Interviewer: A lone phenylalanine sits at this site, in a helix beside acidic residues. It belongs to our target, a polymerase nucleotidyl transferase domain-containing protein from Rhodospirillales.

Target: MHVDKVLPDELLKPLVSALAPKRVILFGSRARGDAHPDSDWDLLVILDDDAPPERLGWRARHEARKGFHRAVDIVACRESAFRARRDIAGTLPFAADSEGIVVYERE

Starting nanobody, numbered sequentially along its chain: EVQLVESGGGLVQTGGSLRLSCTASGSLSGIHRMGWYRQVPGTQYELVAGISKRGRTHYEDSVKGRFTISRDNAKNTLYLQMNSLKPEDTGMYYCAGTIYGKSERSWGQGTQVTVSS

Predicted complex (target, then binder):
Amino acid sequence: MHVDKVLPDELLKPLVSALAPKRVILFGSRARGDAHPDSDWDLLVILDDDAPPERLGWRARHEARKGFHRAVDIVACRESAFRARRDIAGTLPFAADSEGIVVYERE
Amino acid sequence: EVQLVESGGGLVQTGGSLRLSCTASGSLSGIHRMGWYRQVPGTQYELVAGISKRGRTHYEDSVKGRFTISRDNAKNTLYLQMNSLKPEDTGMYYCAGTIYGKSERSWGQGTQVTVSS
């Protein structure tokens, strides 16, 4: 059949550069495959447990997406917080673990 | 790149059952998330069921309780067991999957499911 991109490179590359994440998980409608062309990209960014606290803040997320001109929602959490919550229904880590696509992982 | 081949579609009466299979090239362990999607003519693709590498499943509301997604690592095969089929389930069913850490999703060619009244 074919291959399609689930996340634009112009979003992924600057995000990785700005946040230095351990992993990036796409979730929501674009991960499920039911997105409209104008739907948001929903991203959960997994940071190392020793990442500086400012990497979790609004400014870091703003810098990560500032060159992207479409709607994107970025949430960041530490690896340990992700693992602690990925089995708890109603949390973002649970949603990301259930329907998400890991689009980036650091070596 | 992953190659996906679906099978198991066909014509069935309302209330009947079908089992779809999707065989992946290479080991399923390298594929993070797989799912079954369907397209009803004139509509967008919708996720019917998905399964993560950790085995976490997700189902579209209209199929919960009727469809079951599973995988068999020994056969590199993903299954969709479809029970209590309704005419509304008619459509082309596609298997799709991503390799862990990649932003690309590979699609199979599809298998037709037709549910007659």

What is the evidence?

Designer: Every structure is predicted, and every verdict on binding is computed from those structures, not measured. Replacements are always in the binder; the residues they touch are the target's.

Interviewer: Take asparagine in place of Gly101 and arginine in place of Ser103, in CDR3.

Designer: Gly101 pairs backbones with Val102; Ser103 does so with Val6 and touches target Val103. The variant comes out behind in the prediction. Arg103 gains a salt bridge to Asp9 and Asn101 reaches Tyr104, but the Val102 pairing disappears, which may cost more.

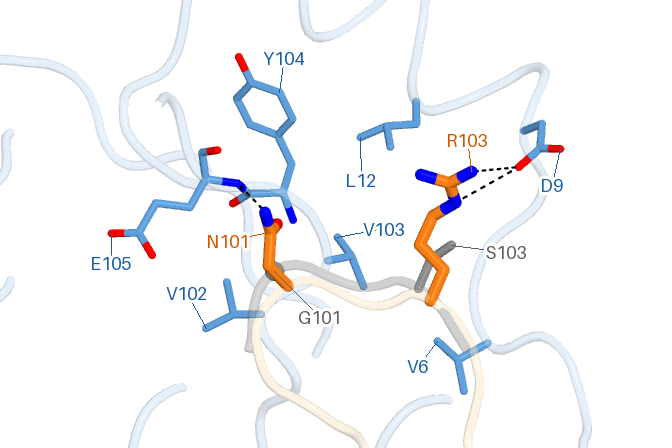
Asn101 and Arg103 near target Val102, Tyr104 and Asp9, with old side chains gray, new ones orange and target residues blue. The close-ups each come from a single predicted structure, whose polar contacts are dashed; only those that persist from model to model count as bonds in the text.

Interviewer: And histidine in place of Gly101, with the same arginine?

Designer: Starting from those same backbone pairings, the predicted effect is negative. Arg103 again reaches Asp9, while His101 finds no stable partner. The shared arginine may unsettle the loop.

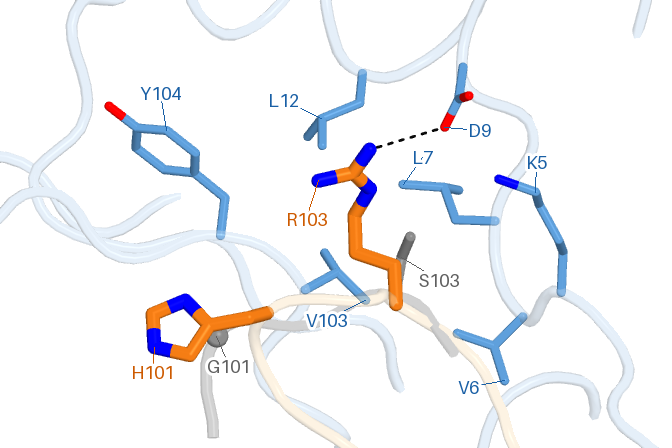
His101 and Arg103, with target Val6, Asp9 and Tyr104.

Interviewer: Tyrosine in place of Thr98, valine in place of Ile99?

Designer: Thr98 rests on Ile101, and Ile99 grazes Val102. The prediction is essentially level, so the parent stays. Tyr98 adds Val6 and Val99 remains peripheral, suggesting room for bulk at 98 without clear reward.

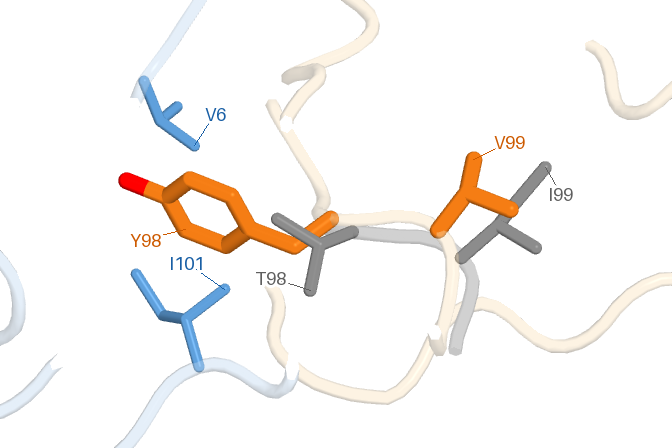
Tyr98 and Val99, with target Val6 and Ile101.

Interviewer: Tyrosine in place of Arg56, in CDR2, and valine in place of Ser103?

Designer: Arg56 forms salt bridges with Asp87 and Asp97 and lies against Phe94 and Ser98; Ser103 pairs with Val6. This is predicted to improve binding and becomes the parent. Tyr56 gives up the bridges but keeps Phe94 and Ser98. Binder Val103 keeps the pairing and adds Lys5. Valine's liking for extended strands may help, though either replacement could be responsible.

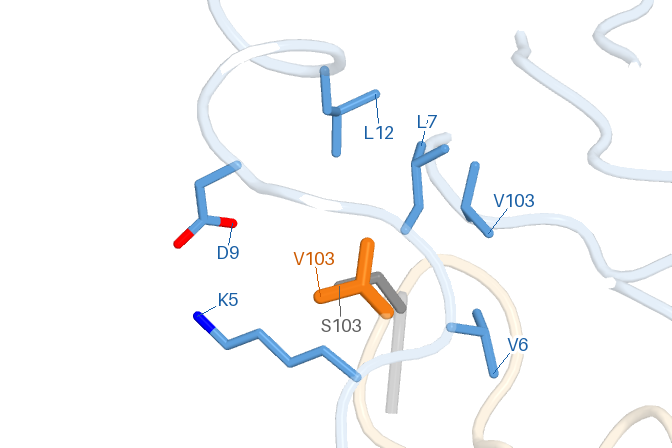
Binder Val103 near target Lys5, Val6 and Val103.

Interviewer: Threonine in place of Arg33, in CDR1, and asparagine in place of Tyr56?

Designer: Arg33 lies along Glu99 and Ile101, Tyr56 against Phe94 and Ser98. The variant is expected to be a much weaker binder. Thr33 hardly reaches the target, and Asn56 only hydrogen-bonds to Ser98's backbone. Both probably leave surface uncovered.

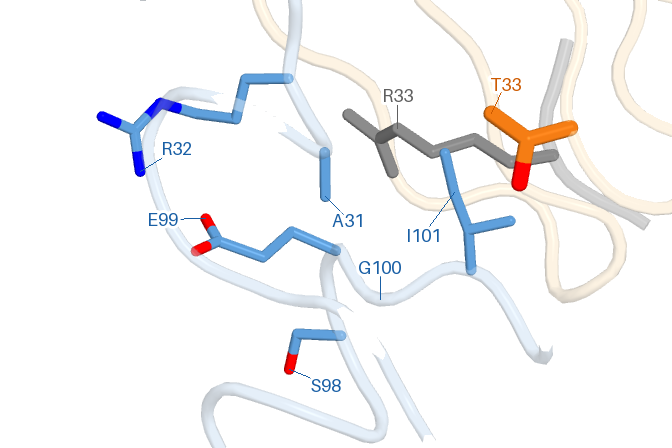
Thr33 near target Glu99, Gly100 and Ile101.

Interviewer: What about phenylalanine in place of Arg33 and aspartate in place of Ser106?

Designer: Arg33 covers Glu99 and Ile101; Ser106 only brushes His2 and Val3. The predicted effect is strongly negative. Phe33 meets Arg32 and Glu99 but misses Ile101, and binder His32 loses its bond to Val102. A rigid ring may fit poorly, or Asp106 may add unwelcome charge.

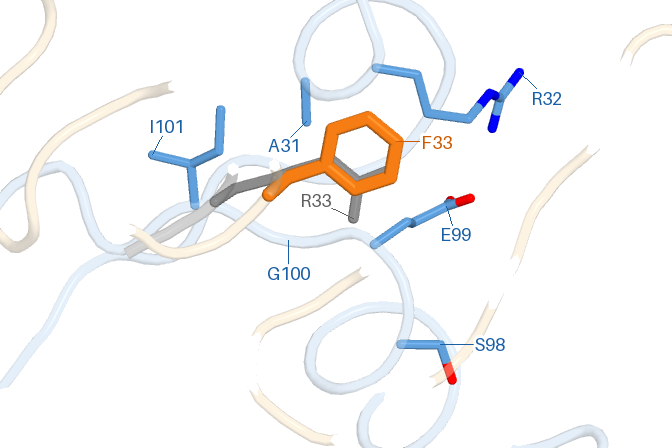
Phe33 near target Arg32, Glu99 and Ile101.

Interviewer: Serine in place of Arg54, phenylalanine in place of Tyr100?

Designer: Arg54 bridges to Asp87 and Asp97, despite nearby Arg86. Tyr100 sits on Val102 and Glu105, hydrogen-bonding to Arg23 and Glu105. The pair falls far behind in the prediction. Phe100 still fits but lacks the bonding hydroxyl, and Ser54 forms no bridges. Those polar losses likely explain it.

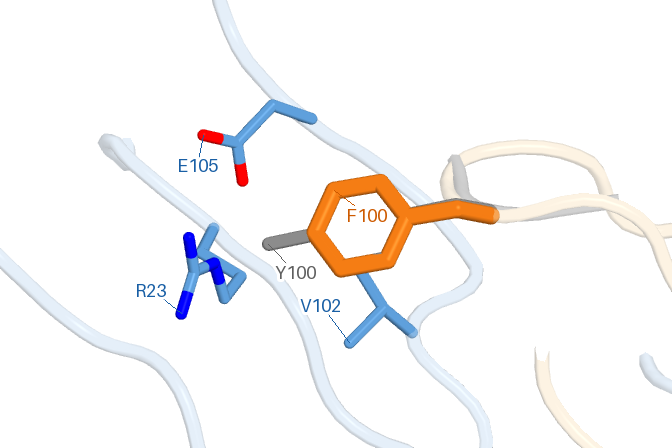
Phe100 with target Arg23, Val102 and Glu105.

Interviewer: Leucine in place of Tyr100, proline in place of Gly101?

Designer: Tyr100 bonds to Arg23 and Glu105, Gly101 to Val102's backbone. These replacements are predicted to impair binding severely. Leu100 keeps only nonpolar contact, Pro101 disengages, and binder His32 loses its hydrogen bonds. Proline has no backbone NH, which plausibly spoils the pairing.

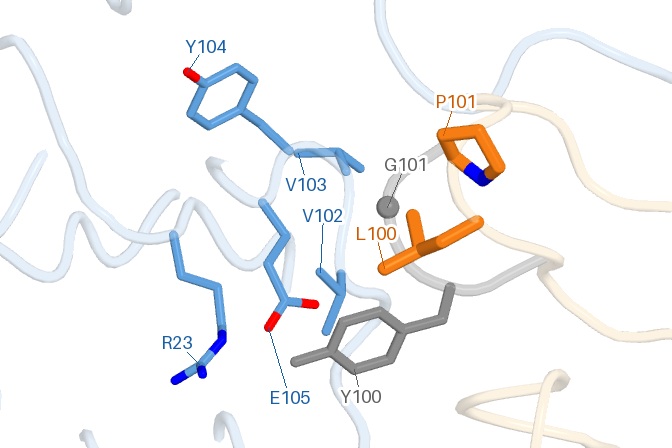
Leu100 and Pro101 near target Arg23, Val102 and Glu105.

Interviewer: Methionine in place of Ile31, asparagine in place of Gly101?

Designer: Ile31 has no lasting contact; Gly101 pairs with Val102. This variant comes out ahead in the prediction and is the new parent. Asn101 now preserves that pairing, leans on Tyr104 and bonds to Glu105's backbone. That suggests Arg103 was the earlier trouble, although Met31, also without lasting contact, could contribute indirectly.

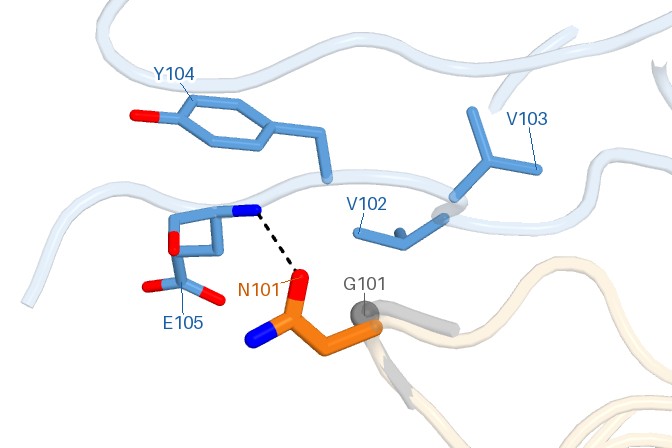
Asn101 with target Val102, Tyr104 and Glu105.

Interviewer: Methionine in place of Arg33, glutamate in place of Tyr56?

Designer: Here Arg33 bonds to Ala31's backbone and touches Glu99 and Ile101, while Tyr56 touches Ser98. A weaker binder is expected. Met33 keeps the packing but loses the bond, and Glu56 scarcely meets Ser98. Its charge may also suit this acidic neighbourhood poorly.

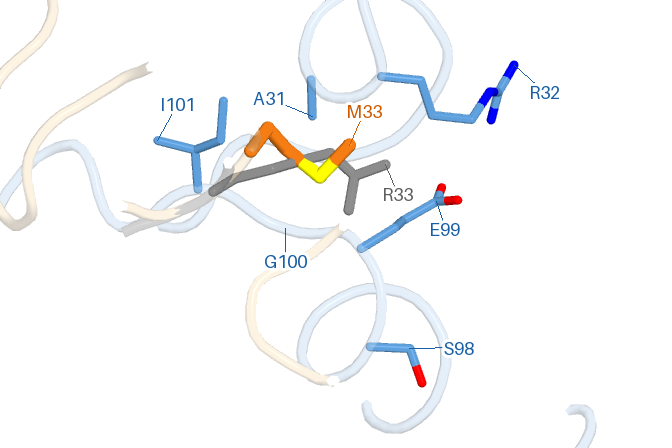
Met33 near target Ala31, Glu99 and Ile101.

Interviewer: Valine in place of His32, histidine in place of Glu104?

Designer: His32 nestles against Ile101 and Val102, bonding to the latter's backbone; Glu104 touches Val3. The variant lands far behind in the prediction. His104 adds Lys5, but Val32 loses the bond and most contact, the likelier cause.

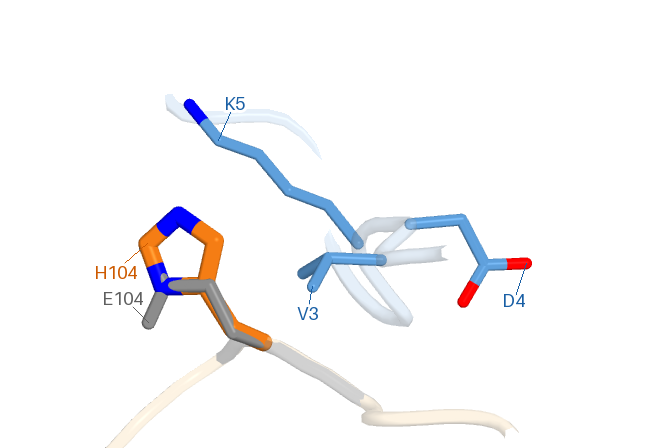
His104 beside target Val3, Asp4 and Lys5.

Interviewer: Asparagine in place of His58, phenylalanine in place of Ser106?

Designer: His58 touches Arg32, and Ser106 skims His2 and Val3. The predicted effect is positive, and both replacements carry forward. Asn58 stays on Arg32, Phe106 settles on Val3, and binder Ser52 gains a bond to Ser98's backbone. Covering hydrophobic Val3 may help, but neither replacement is isolated.

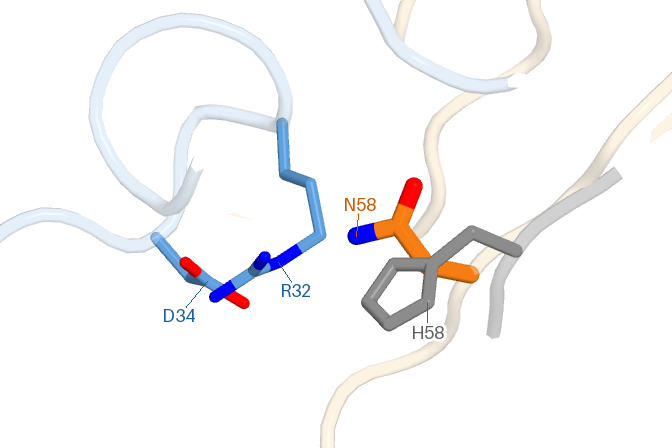
Asn58 near target Arg32 and Asp34.

Interviewer: Isoleucine in place of Asn101, proline in place of binder Val103?

Designer: Asn101 bonds to Val102 and Glu105; Val103 pairs with Val6 and contacts Lys5, Leu7 and target Val103. Predicted binding is greatly impaired. Both backbone pairings survive, but Ile101 loses the Glu105 bond and Pro103 leaves Lys5 and Leu7. Side-chain fit apparently matters too.

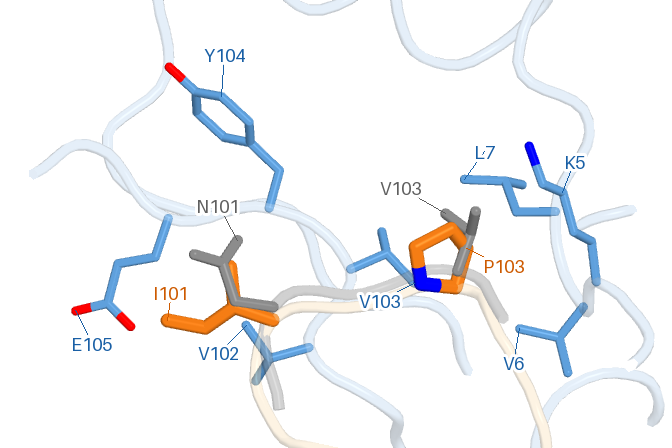
Ile101 and Pro103 near target Lys5, Leu7 and Glu105.

Interviewer: Alanine in place of Arg33, isoleucine in place of Glu104?

Designer: Arg33 holds Ala31 and Ile101, and Glu104 touches Val3. Expect a far weaker binder. Both newcomers make only glancing contact. Every replacement of Arg33 fares worse, hinting that its reach and hydrogen bonding matter, though each comes with another change.

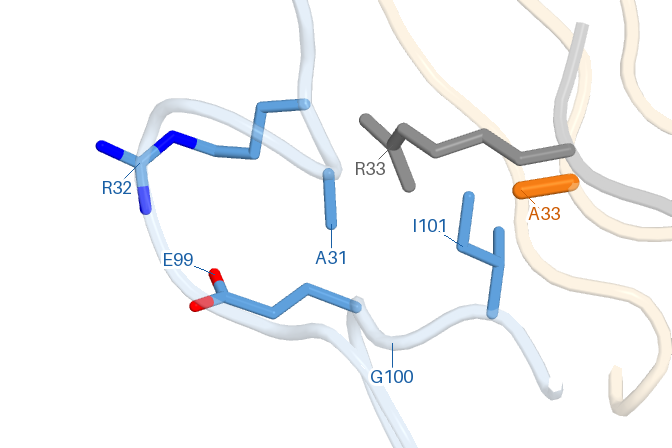
Ala33 near target Ala31, Gly100 and Ile101.

Interviewer: Tyrosine in place of Arg54, lysine in place of Arg105?

Designer: Arg54 bridges to Asp87 and Asp97; Arg105 grips Asp4 through backbone and salt bridge, and touches Val6. The predicted effect is heavily negative. No reliable bound arrangement emerges, so the new contacts are unknown. Disturbing both charged anchors may be too much.

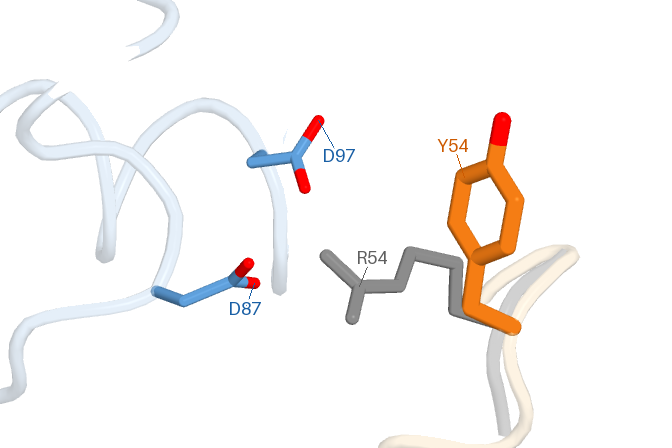
Tyr54, laid onto the parent's pose, near target Asp87 and Asp97.

Interviewer: Aspartate in place of Glu104, tryptophan in place of Phe106?

Designer: Both old residues rest on Val3. Predicted binding hardly changes, and the parent stays. Both new ones keep Val3, and Asp104 adds a salt bridge to Lys5, perhaps too exposed to water to matter.

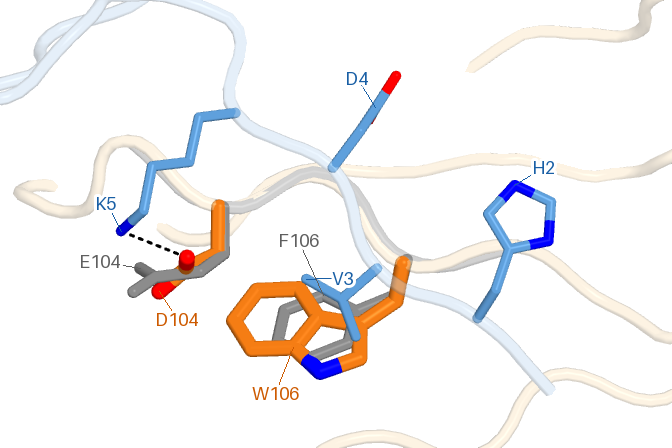
Asp104 and Trp106 with target Val3 and Lys5.

Interviewer: Threonine in place of Tyr100, leucine in place of Asn101?

Designer: Both old residues touch Val102 and hydrogen-bond to Glu105. In the prediction, this comes out far behind. Thr100 hardly reaches Val102; Leu101 keeps its backbone pairing and packing. Neither bonds to Glu105, probably an important loss.

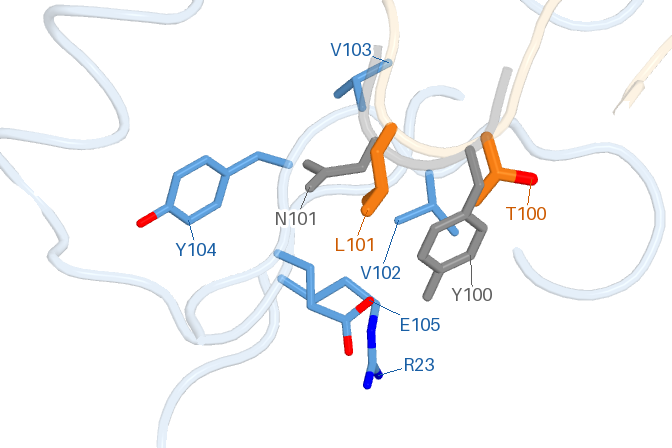
Thr100 and Leu101 near target Val102, Tyr104 and Glu105.

Interviewer: Lysine in place of His32, threonine in place of Ser52?

Designer: His32 engages Ile101 and Val102, and Ser52 bonds to Ser98's backbone. The change is predicted to impair binding sharply. Lys32 makes no stable contact and Thr52 loses the bond. Lysine likely suits that hydrophobic patch poorly, and threonine's extra methyl may crowd its position.

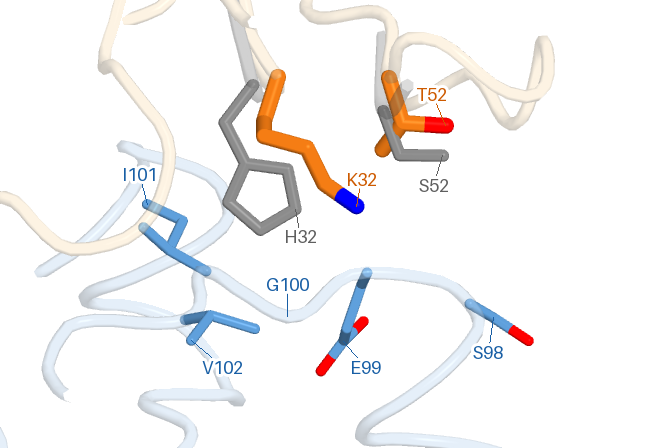
Lys32 and Thr52 near target Ser98, Ile101 and Val102.

Interviewer: Which design is best overall?

Designer: The parent carrying Met31, Tyr56, Asn58, Asn101, Val103 and Phe106. It is expected to be a much stronger binder than the start, with a confidently predicted interface.

Final sequence: EVQLVESGGGLVQTGGSLRLSCTASGSLSGMHRMGWYRQVPGTQYELVAGISKRGYTNYEDSVKGRFTISRDNAKNTLYLQMNSLKPEDTGMYYCAGTIYNKVERFWGQGTQVTVSS

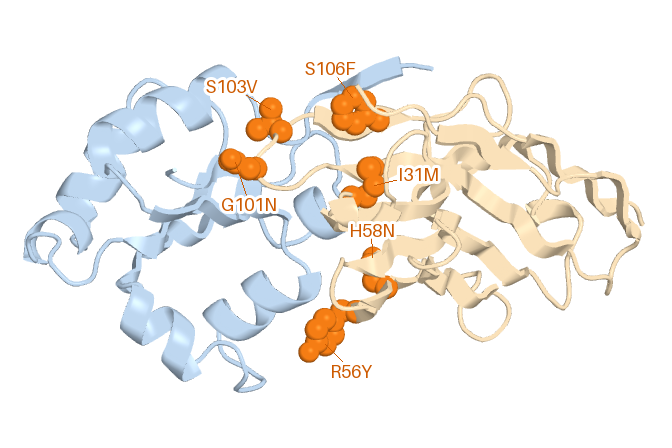
The final complex, target pale blue and binder pale orange, with side chains differing from the start as orange spheres.

Interviewer: What does this target want?

Designer: The predictions favor an extended CDR3 and adjoining framework, with binder positions 101, 103, 105 and 107 pairing backbones with target Val102, Val6, Asp4 and His2. Along that stretch they favor tyrosine at 100 and asparagine at 101 to hydrogen-bond with Glu105, valine at 103 for hydrophobic packing, arginine at 105 for Asp4, and an aromatic at 106 over Val3.

Elsewhere they favor binder His32 and Arg33 against target Ile101, Arg54 facing Asp87 and Asp97, and Tyr56 on Phe94. They disfavor proline at 101 or 103, arginine at 103, short side chains at 33, and trading hydrogen bonds for purely nonpolar contact. Since replacements come in pairs, each single preference remains an inference.